Q: How does a binder grip a patch where exposed aromatic and aliphatic side chains sit among charged ones? The target is a DUF285 domain-containing protein from Mycoplasmopsis agalactiae, and the binder is a nanobody, numbered sequentially along its chain.

Target: MGINREKLTSYWGYAVEPKYNESKTELKVIGWFINKIFDIQIEQIPQSVNKVPALPEYIDSLKNAFKDNLSDNIIGIENWDTKNVTDMSGVFWGAKNFNGNISKWDTSNVETMSSMF

Starting nanobody: QVQLVESGGGSVQAGGSLRLSCAASGSTSSIGWYGWFRQAPGKEREGVAALDTSDGSAYYANSVKGRFTVSLDNAKNTVYLQMNSLKPEDTALYYCAAEEKSDNDKLDISNFDYWGQGTQVTVSA

The predicted pose of the binder on its target:
Amino acid sequence: MGINREKLTSYWGYAVEPKYNESKTELKVIGWFINKIFDIQIEQIPQSVNKVPALPEYIDSLKNAFKDNLSDNIIGIENWDTKNVTDMSGVFWGAKNFNGNISKWDTSNVETMSSMF
Amino acid sequence: QVQLVESGGGSVQAGGSLRLSCAASGSTSSIGWYGWFRQAPGKEREGVAALDTSDGSAYYANSVKGRFTVSLDNAKNTVYLQMNSLKPEDTALYYCAAEEKSDNDKLDISNFDYWGQGTQVTVSA
């Protein structure tokens, strides 16, 4: 589905609530909101999640996405299309066990990676 | 407590300019963010611009980038919104808002603690 990014950031209060399986080990729908710098920011994913869906193309910021995550790997994360992401600050901050493969993540548009790990 | 009073609204033809002012009074040192919001008839209130008081950084909705400039005069405790190249779709009631210092990233009406009563901007074709 084609989402007009300009239209999204013009609609204050527009957000997508995350949806999970019953045990909160799988994220079914990525939640997001408009942040104070008018970027589309991923809703922080609960610490117990170890499986994720595809990343929507319009997400601008992964700030704190997997902060304090408990898993050593997160199924699906290796295939995230990060080419439009500009902020990866804190994305794995406190994720002590994380050893997943993110080598294919495109960081060419990333402006900040502060405290990524 | 912080009080916010907007002024500077009015009517202008497309392509014109207006400068909105938001005079802040009270315990303004506790404010971490100022924001400008607007609400057109029949539409939801939307964010227009935000200013981080810690370093003066300004941020804008895509629909106003390059046309609007937000600024803060600390000596006067006044936030400004300079609106250039105005379009009919900019017609709205414009609100100044302020949020106490926090670590919340969301641009959400419920996070802004203080609001002005709004000032009308009308842009005719």
């Amino acid at each position: 589905m084609g989402i007009n990014r300009e239209k999204l950031t013009s609609y204050w209060g527009y957000a997508v609530e995350p949806k999970y399986n019953e045990s909160k080990t799988e994220l079914k729908v990525i939640g997001w909101f408009i942040n104070k710098i008018f970027d589309i920011q991923i809703e922080q994913i609960p610490q117990s999640v170890n499986k994720v869906p595809a990343l929507p193309e319009y997400i601008d910021s992964l700030k704190n996405a997997f902060k304090d995550n408990l898993s050593d790997n997160i199924i699906g994360i290796e295939n995230w299309d990060t080419k439009n992401v500009t902020d990866m600050s804190g994305v794995f901050w406190g994720a002590k066990n994380f050893n997943g493969n993110i080598s294919k993540w495109d960081t060419s548009n990333v402006e900040t990676m502060s405290s990524m790990f | 407590q912080v009080q916010l009073v907007e002024s500077g609204g009015g009517s202008v033809q497309a392509g014109g300019s207006l400068r909105l002012s938001c005079a802040a009074s009270g315990s303004t040192s506790s404010i971490g963010w100022y924001g400008w919001f607007r609400q057109a008839p029949g539409k939801e209130r939307e964010g227009v611009a935000a200013l981080d008081t810690s370093d003066g950084s300004a941020y804008y909705a895509n629909s106003v980038k390059g046309r609007f400039t937000v600024s803060l005069d600390n000596a006067k405790n006044t936030v400004y919104l300079q609106m250039n190249s105005l379009k009919p779709e900019d017609t709205a009631l414009y609100y100044c808002a302020a949020e106490e210092k926090s670590d919340n990233d969301k641009l959400d009406i419920s996070n802004f603690d203080y609001w002005g009563q709004g000032t009308q901007v009308t842009v005719s074709a």

A: It must cover greasy surface while leaving nearby charges with partners or water. All structures and binding effects here are computed, and none has been tested experimentally.

Q: Starting from that design as the current lead, is Trp33Arg/Ile109Thr predicted to be deleterious?

A: Yes, deleterious, with no reliable pose. In the lead, CDR1's Trp33 lies against target Lys36 and CDR3's Ile109 against target Trp12. Arginine may repel the lysine and threonine offers less nonpolar surface, but their effects cannot be separated.

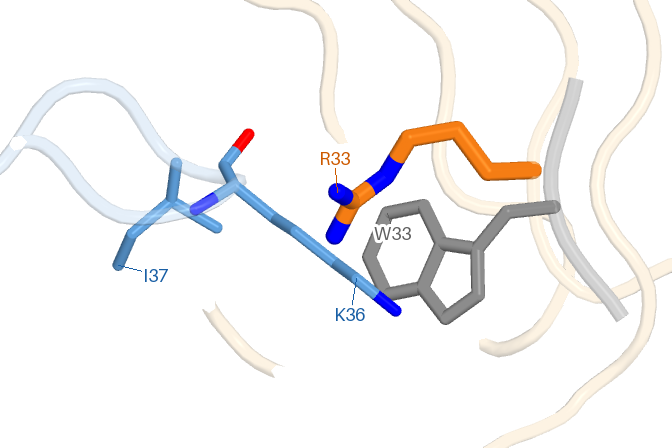
Trp33Arg near target Lys36 and Ile37, with the old side chain gray, the new one orange and target residues blue. Only one of the repeated predictions is pictured each time, with dashes for its possible hydrogen bonds; only those that persist from model to model count as bonds in the text.

Q: True or false: Tyr59Met/Leu107Pro would cost some predicted binding.

A: True, and the pose becomes uncertain. CDR2's Tyr59 covers target Ile37 and Phe38. CDR3's Leu107 nestles among target Trp12, Ile34, Asn35, Lys36 and Phe38 and makes backbone hydrogen bonds. Proline lacks a backbone NH, though either change could be responsible.

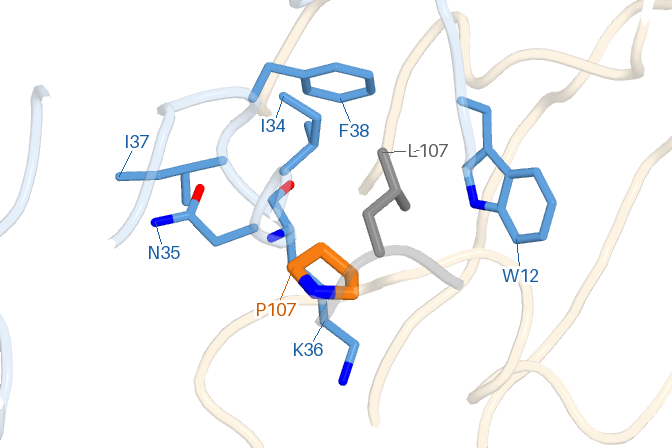
Leu107Pro laid onto the earlier pose, near target Trp12 and Ile34 through Phe38.

Q: Would Ile109Leu be expected to bind better or worse than the current lead?

A: Neither; about the same, so Ile109 stays. Both isomers rest on target Trp12, which seems indifferent to their branching.

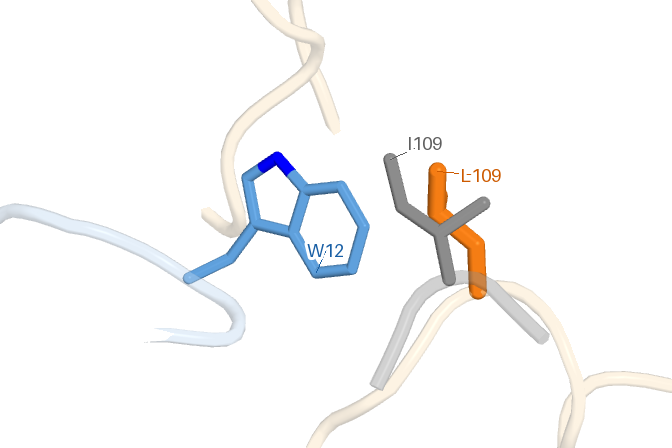
Ile109Leu beside target Trp12.

Q: Does Asp105Tyr show enhanced predicted affinity?

A: No, comparable, and it is not kept. CDR3's Asp105 touches target Phe33, hydrogen-bonds to Gln41 and forms a salt bridge with Lys63. Tyrosine gives these up but keeps the backbone bond to target Lys36 and lies against Asn35, Lys36, Ile37 and Lys63. Broader packing apparently offsets the lost polar contacts.

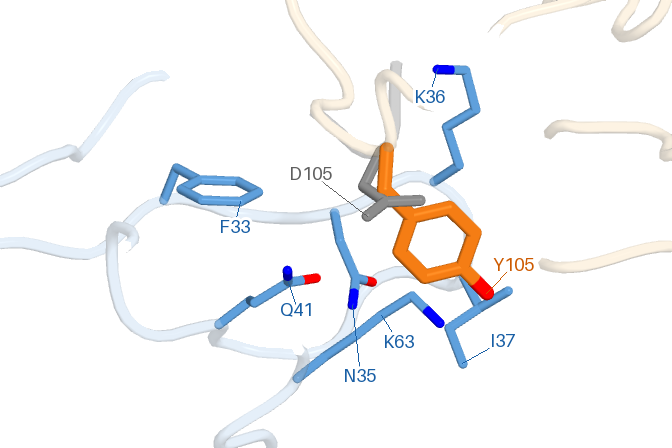
Asp105Tyr among target Phe33, Lys36, Gln41 and Lys63.

Q: Does Asp105Ser improve the modelled fit?

A: No, predicted binding worsens and no dependable pose emerges. Serine plausibly supplies neither aspartate's charge nor tyrosine's surface.

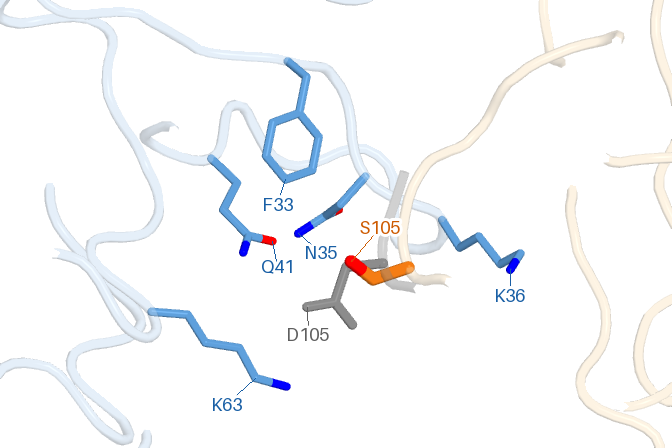
Asp105Ser near target Phe33, Gln41 and Lys63.

Q: Suppose Trp33Lys/Asn104Asp were present. Would the predicted binding be poorer?

A: Yes, poorer, with no trustworthy pose. The change at 33 replaces the ring against target Lys36 with a like charge. CDR3's Asn104 bonds to that lysine through its backbone, which aspartate could also do, but neither change is isolated.

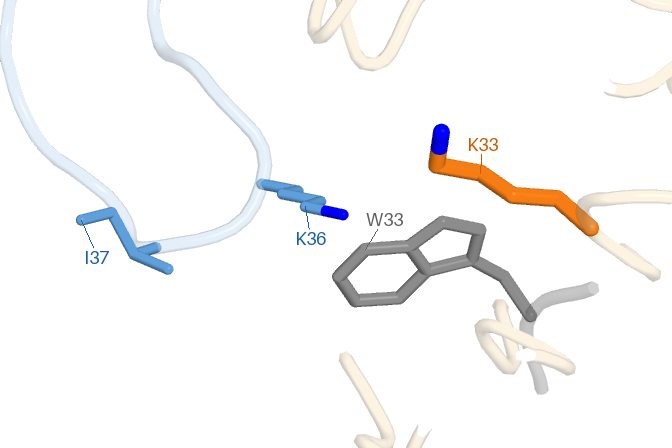
Trp33Lys near target Lys36 and Ile37.

Q: Is Trp33Asp deleterious in the prediction?

A: Yes, and the pose is unresolved. An opposite charge does not replace the ring, suggesting that target Lys36 favors a broad face to lie on here.

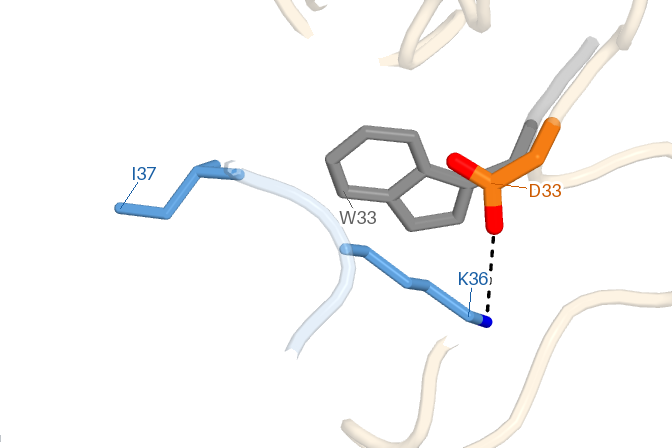
Trp33Asp near target Lys36 and Ile37.

Q: True or false: Trp33Leu/Asp108Ser would lose predicted binding.

A: True, again without a credible pose. CDR3's Asp108 only grazes target Trp12, so losing the ring on Lys36 is the likelier cause, though unproven.

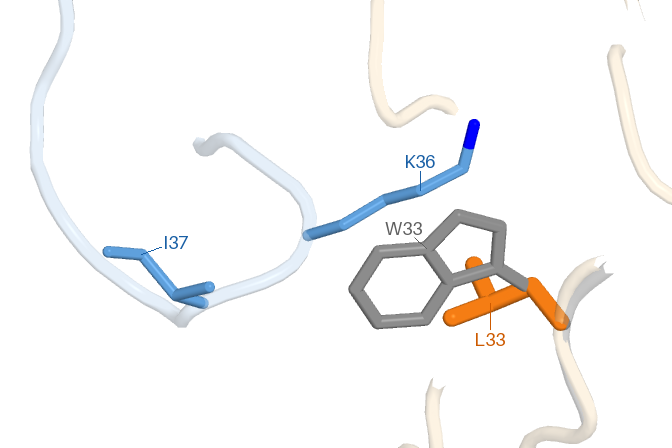
Trp33Leu laid onto the earlier pose, near target Lys36 and Ile37.

Q: Should Tyr59Lys bind better or worse, by prediction?

A: Worse, with no convincing placement. A flexible, charged chain probably covers target Ile37 and Phe38 less well than tyrosine's ring.

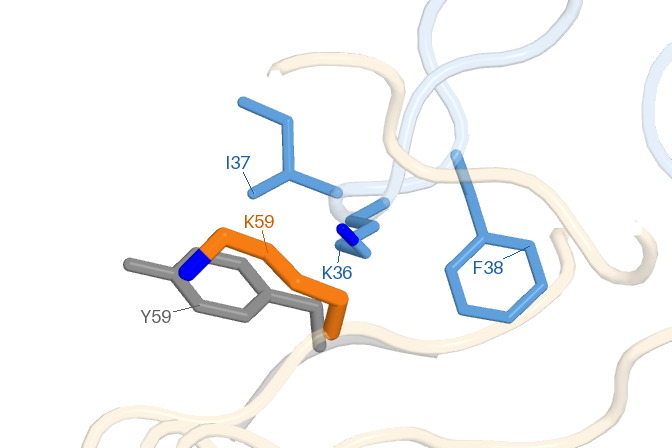
Tyr59Lys laid onto the earlier pose, near target Lys36, Ile37 and Phe38.

Q: Does Leu107Asp enhance computed affinity?

A: Yes, and it becomes the current lead. Aspartate gives up leucine's packing and makes only a backbone bond to target Lys36, while binder residues 104 and 105 lose hydrogen bonds. In exchange, framework Arg45 packs and pairs backbones with target Trp12, and binder Asp108 reaches target Phe33. These contacts do not clearly explain the gain.

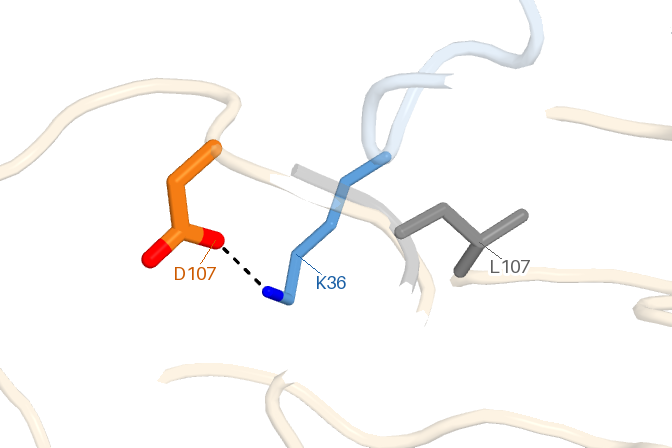
Leu107Asp near target Lys36, with the old binder laid onto the new pose.

Q: Does Ala50His/Asp107Leu improve modelled complementarity?

A: Yes, predicted binding improves, and both changes carry forward. CDR2's Ala50 hardly reaches target Lys36 and Phe38, whereas histidine packs against Trp12 and Phe38 and hydrogen-bonds to the Lys36 backbone. Leu107 regains its nonpolar cluster and pairs with the backbones of target Gly13 and Ile34. The pose shifts, releasing binder Arg45 and bringing binder Asn62 to target Glu6 and Thr9.

The two changes share this gain. However, the design now differs from the start only by His50, so histidine appears better than alanine.

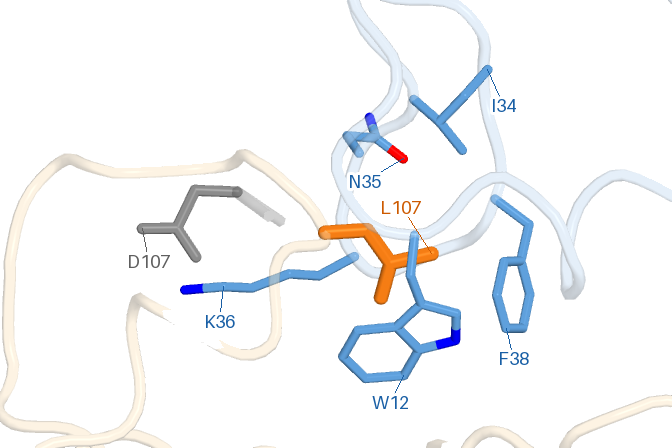
Asp107Leu among target Trp12, Ile34, Lys36 and Phe38, with the old binder laid onto the new pose.

Q: Suppose Asp108Leu were present. Would this be a poorer binder in the model?

A: No, a better one, and it becomes the current lead. Aspartate rests on target Gly13, while leucine only brushes Gly13 and Trp12. Binder Leu107 gains target Tyr11 and Ile109 gains Trp12, although Asn62 loses its bond to Thr9. The benefit may be indirect, with the loop settling better once this charge is gone.

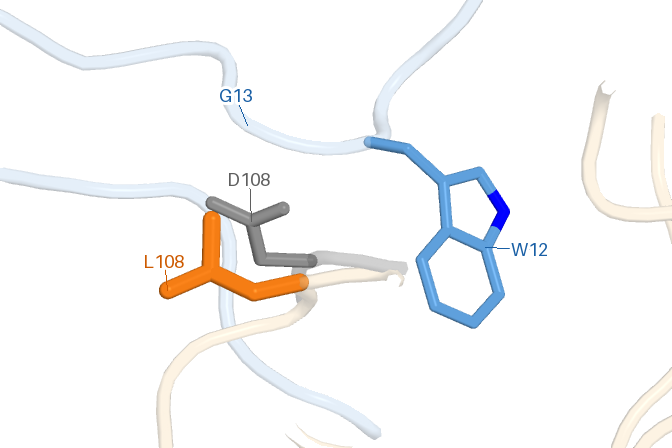
Asp108Leu beside target Trp12 and Gly13.

Q: Is Asp105Glu/Asn111Asp expected to be deleterious?

A: Yes, strongly. Glutamate keeps the hydrogen bonds and salt bridge but loses packing on target Phe33, Gln41 and Lys63. CDR3's residue 111 loses its faint touch on target Lys36. Binder His50 also leaves Trp12, and Leu107 leaves Tyr11 and Lys36, suggesting a wider loosening.

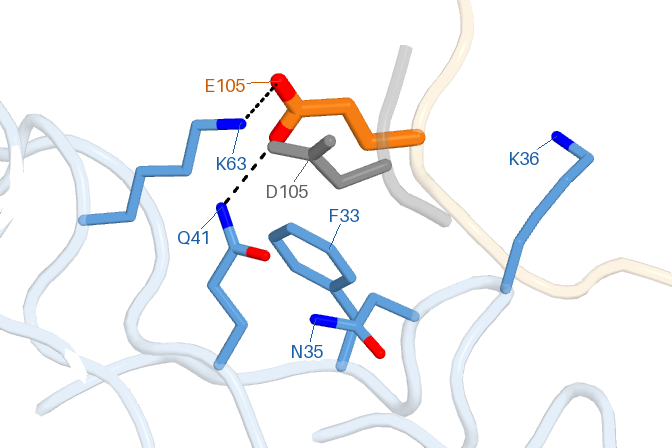
Asp105Glu, from the paired change, near target Phe33, Gln41 and Lys63.

Q: True or false: Asp105Glu alone would cost predicted binding.

A: True, though less than the pair, implying that Asn111Asp adds harm. The polar bonds survive and only packing on target Gln41 disappears. The extra methylene may fit awkwardly, but the contacts explain little.

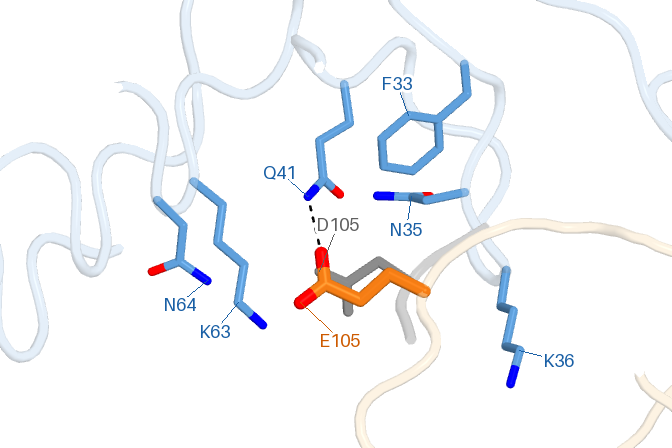
Asp105Glu alone, near target Phe33, Gln41, Lys63 and Asn64.

Q: Would His50Leu be predicted to bind better or worse?

A: Far worse. Leucine touches target Trp12 and Lys36 but loses Phe38 and the hydrogen bond to the Lys36 backbone. Binder Leu107 and Phe112 also lose contacts with target Tyr11 and Trp12, respectively. This spot seems to reward a ring that can hydrogen-bond.

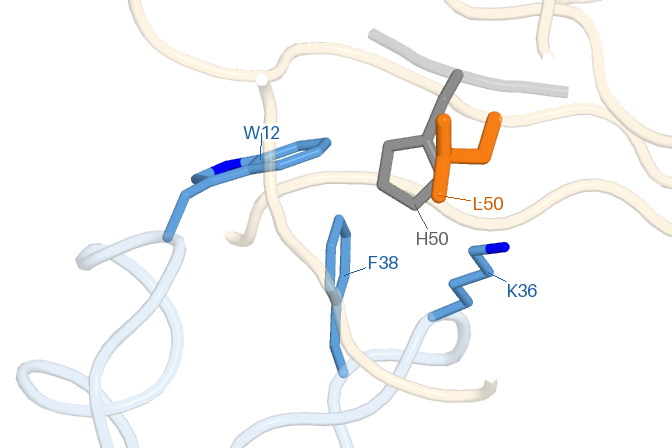
His50Leu among target Trp12, Lys36 and Phe38.

Q: Does Glu99Arg/Phe112Val enhance predicted affinity?

A: No, it is greatly diminished, and the pose is unreliable. In CDR3, Glu99 forms a salt bridge with target Lys36 and Phe112 leans on target Trp12. Reversing the charge and removing the ring could each hurt.

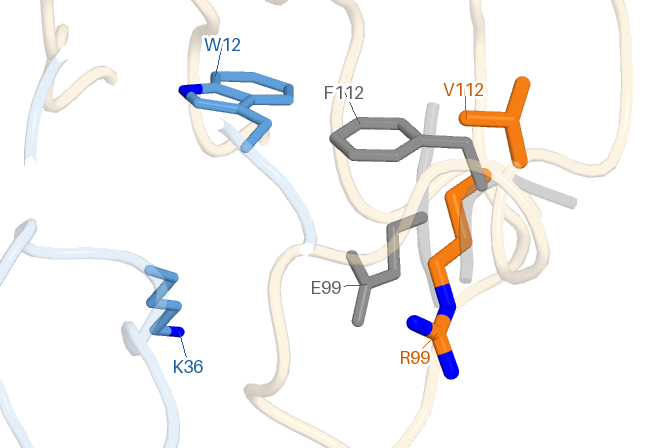
Glu99Arg/Phe112Val near target Trp12 and Lys36.

Q: Does Leu107Phe improve the computed fit?

A: No, predicted binding worsens sharply. Phenylalanine keeps the backbone bonds but loses target Tyr11 and Ile34. Its larger, rigid ring probably cannot seat as leucine does.

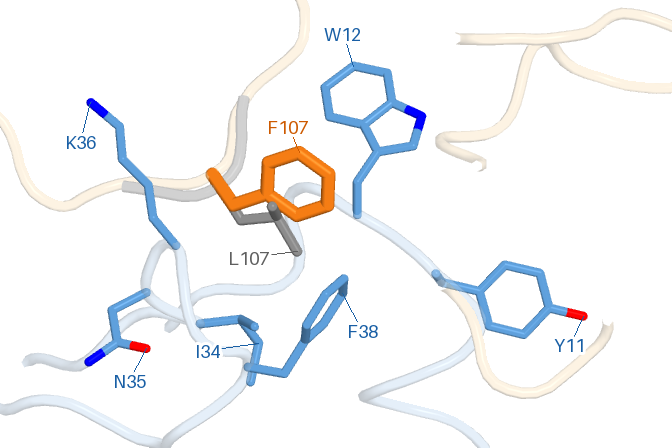
Leu107Phe among target Tyr11, Trp12, Ile34, Lys36 and Phe38.

Q: Which design comes out best overall?

A: The one carrying Ala50His/Asp108Leu. It has a confidently modelled interface and is predicted to bind far better than the start.

Final nanobody: QVQLVESGGGSVQAGGSLRLSCAASGSTSSIGWYGWFRQAPGKEREGVAHLDTSDGSAYYANSVKGRFTVSLDNAKNTVYLQMNSLKPEDTALYYCAAEEKSDNDKLLISNFDYWGQGTQVTVSA

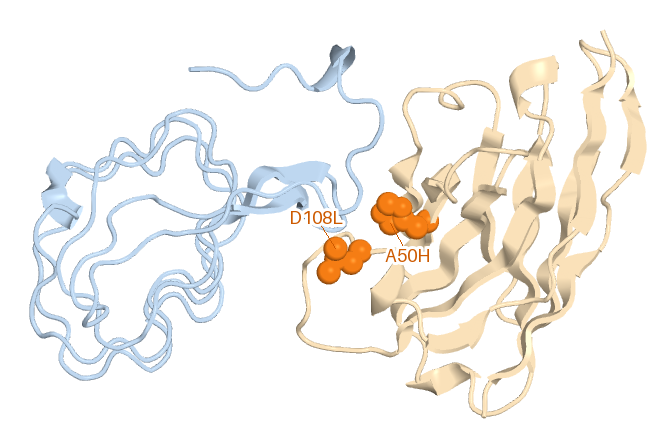
The final complex, target pale blue and binder pale orange, with side chains that differ from the start as orange spheres.

Q: What does this target want from a binder?

A: The predictions favor surrounding target Lys36 with the binder's Trp33 ring, Glu99 charge and His50 hydrogen bond. They favor nonpolar cover for target Trp12 from binder Phe37, Phe112 and isoleucine or leucine at 109, with Tyr59 over target Ile37 and Phe38. Leu107 suits the final pose, although aspartate outperforms it in the starting design, and leucine is preferred to aspartate at 108. Asp105 pairs with target Lys63, with tyrosine comparable in the starting design, while binder Lys106 pairs with target Glu43.

They disfavor aspartate at 33, leucine at 50, lysine at 59, serine or glutamate at 105 and phenylalanine at 107. Positive charges at 33 or 99 also look unpromising, though they appear only in paired changes.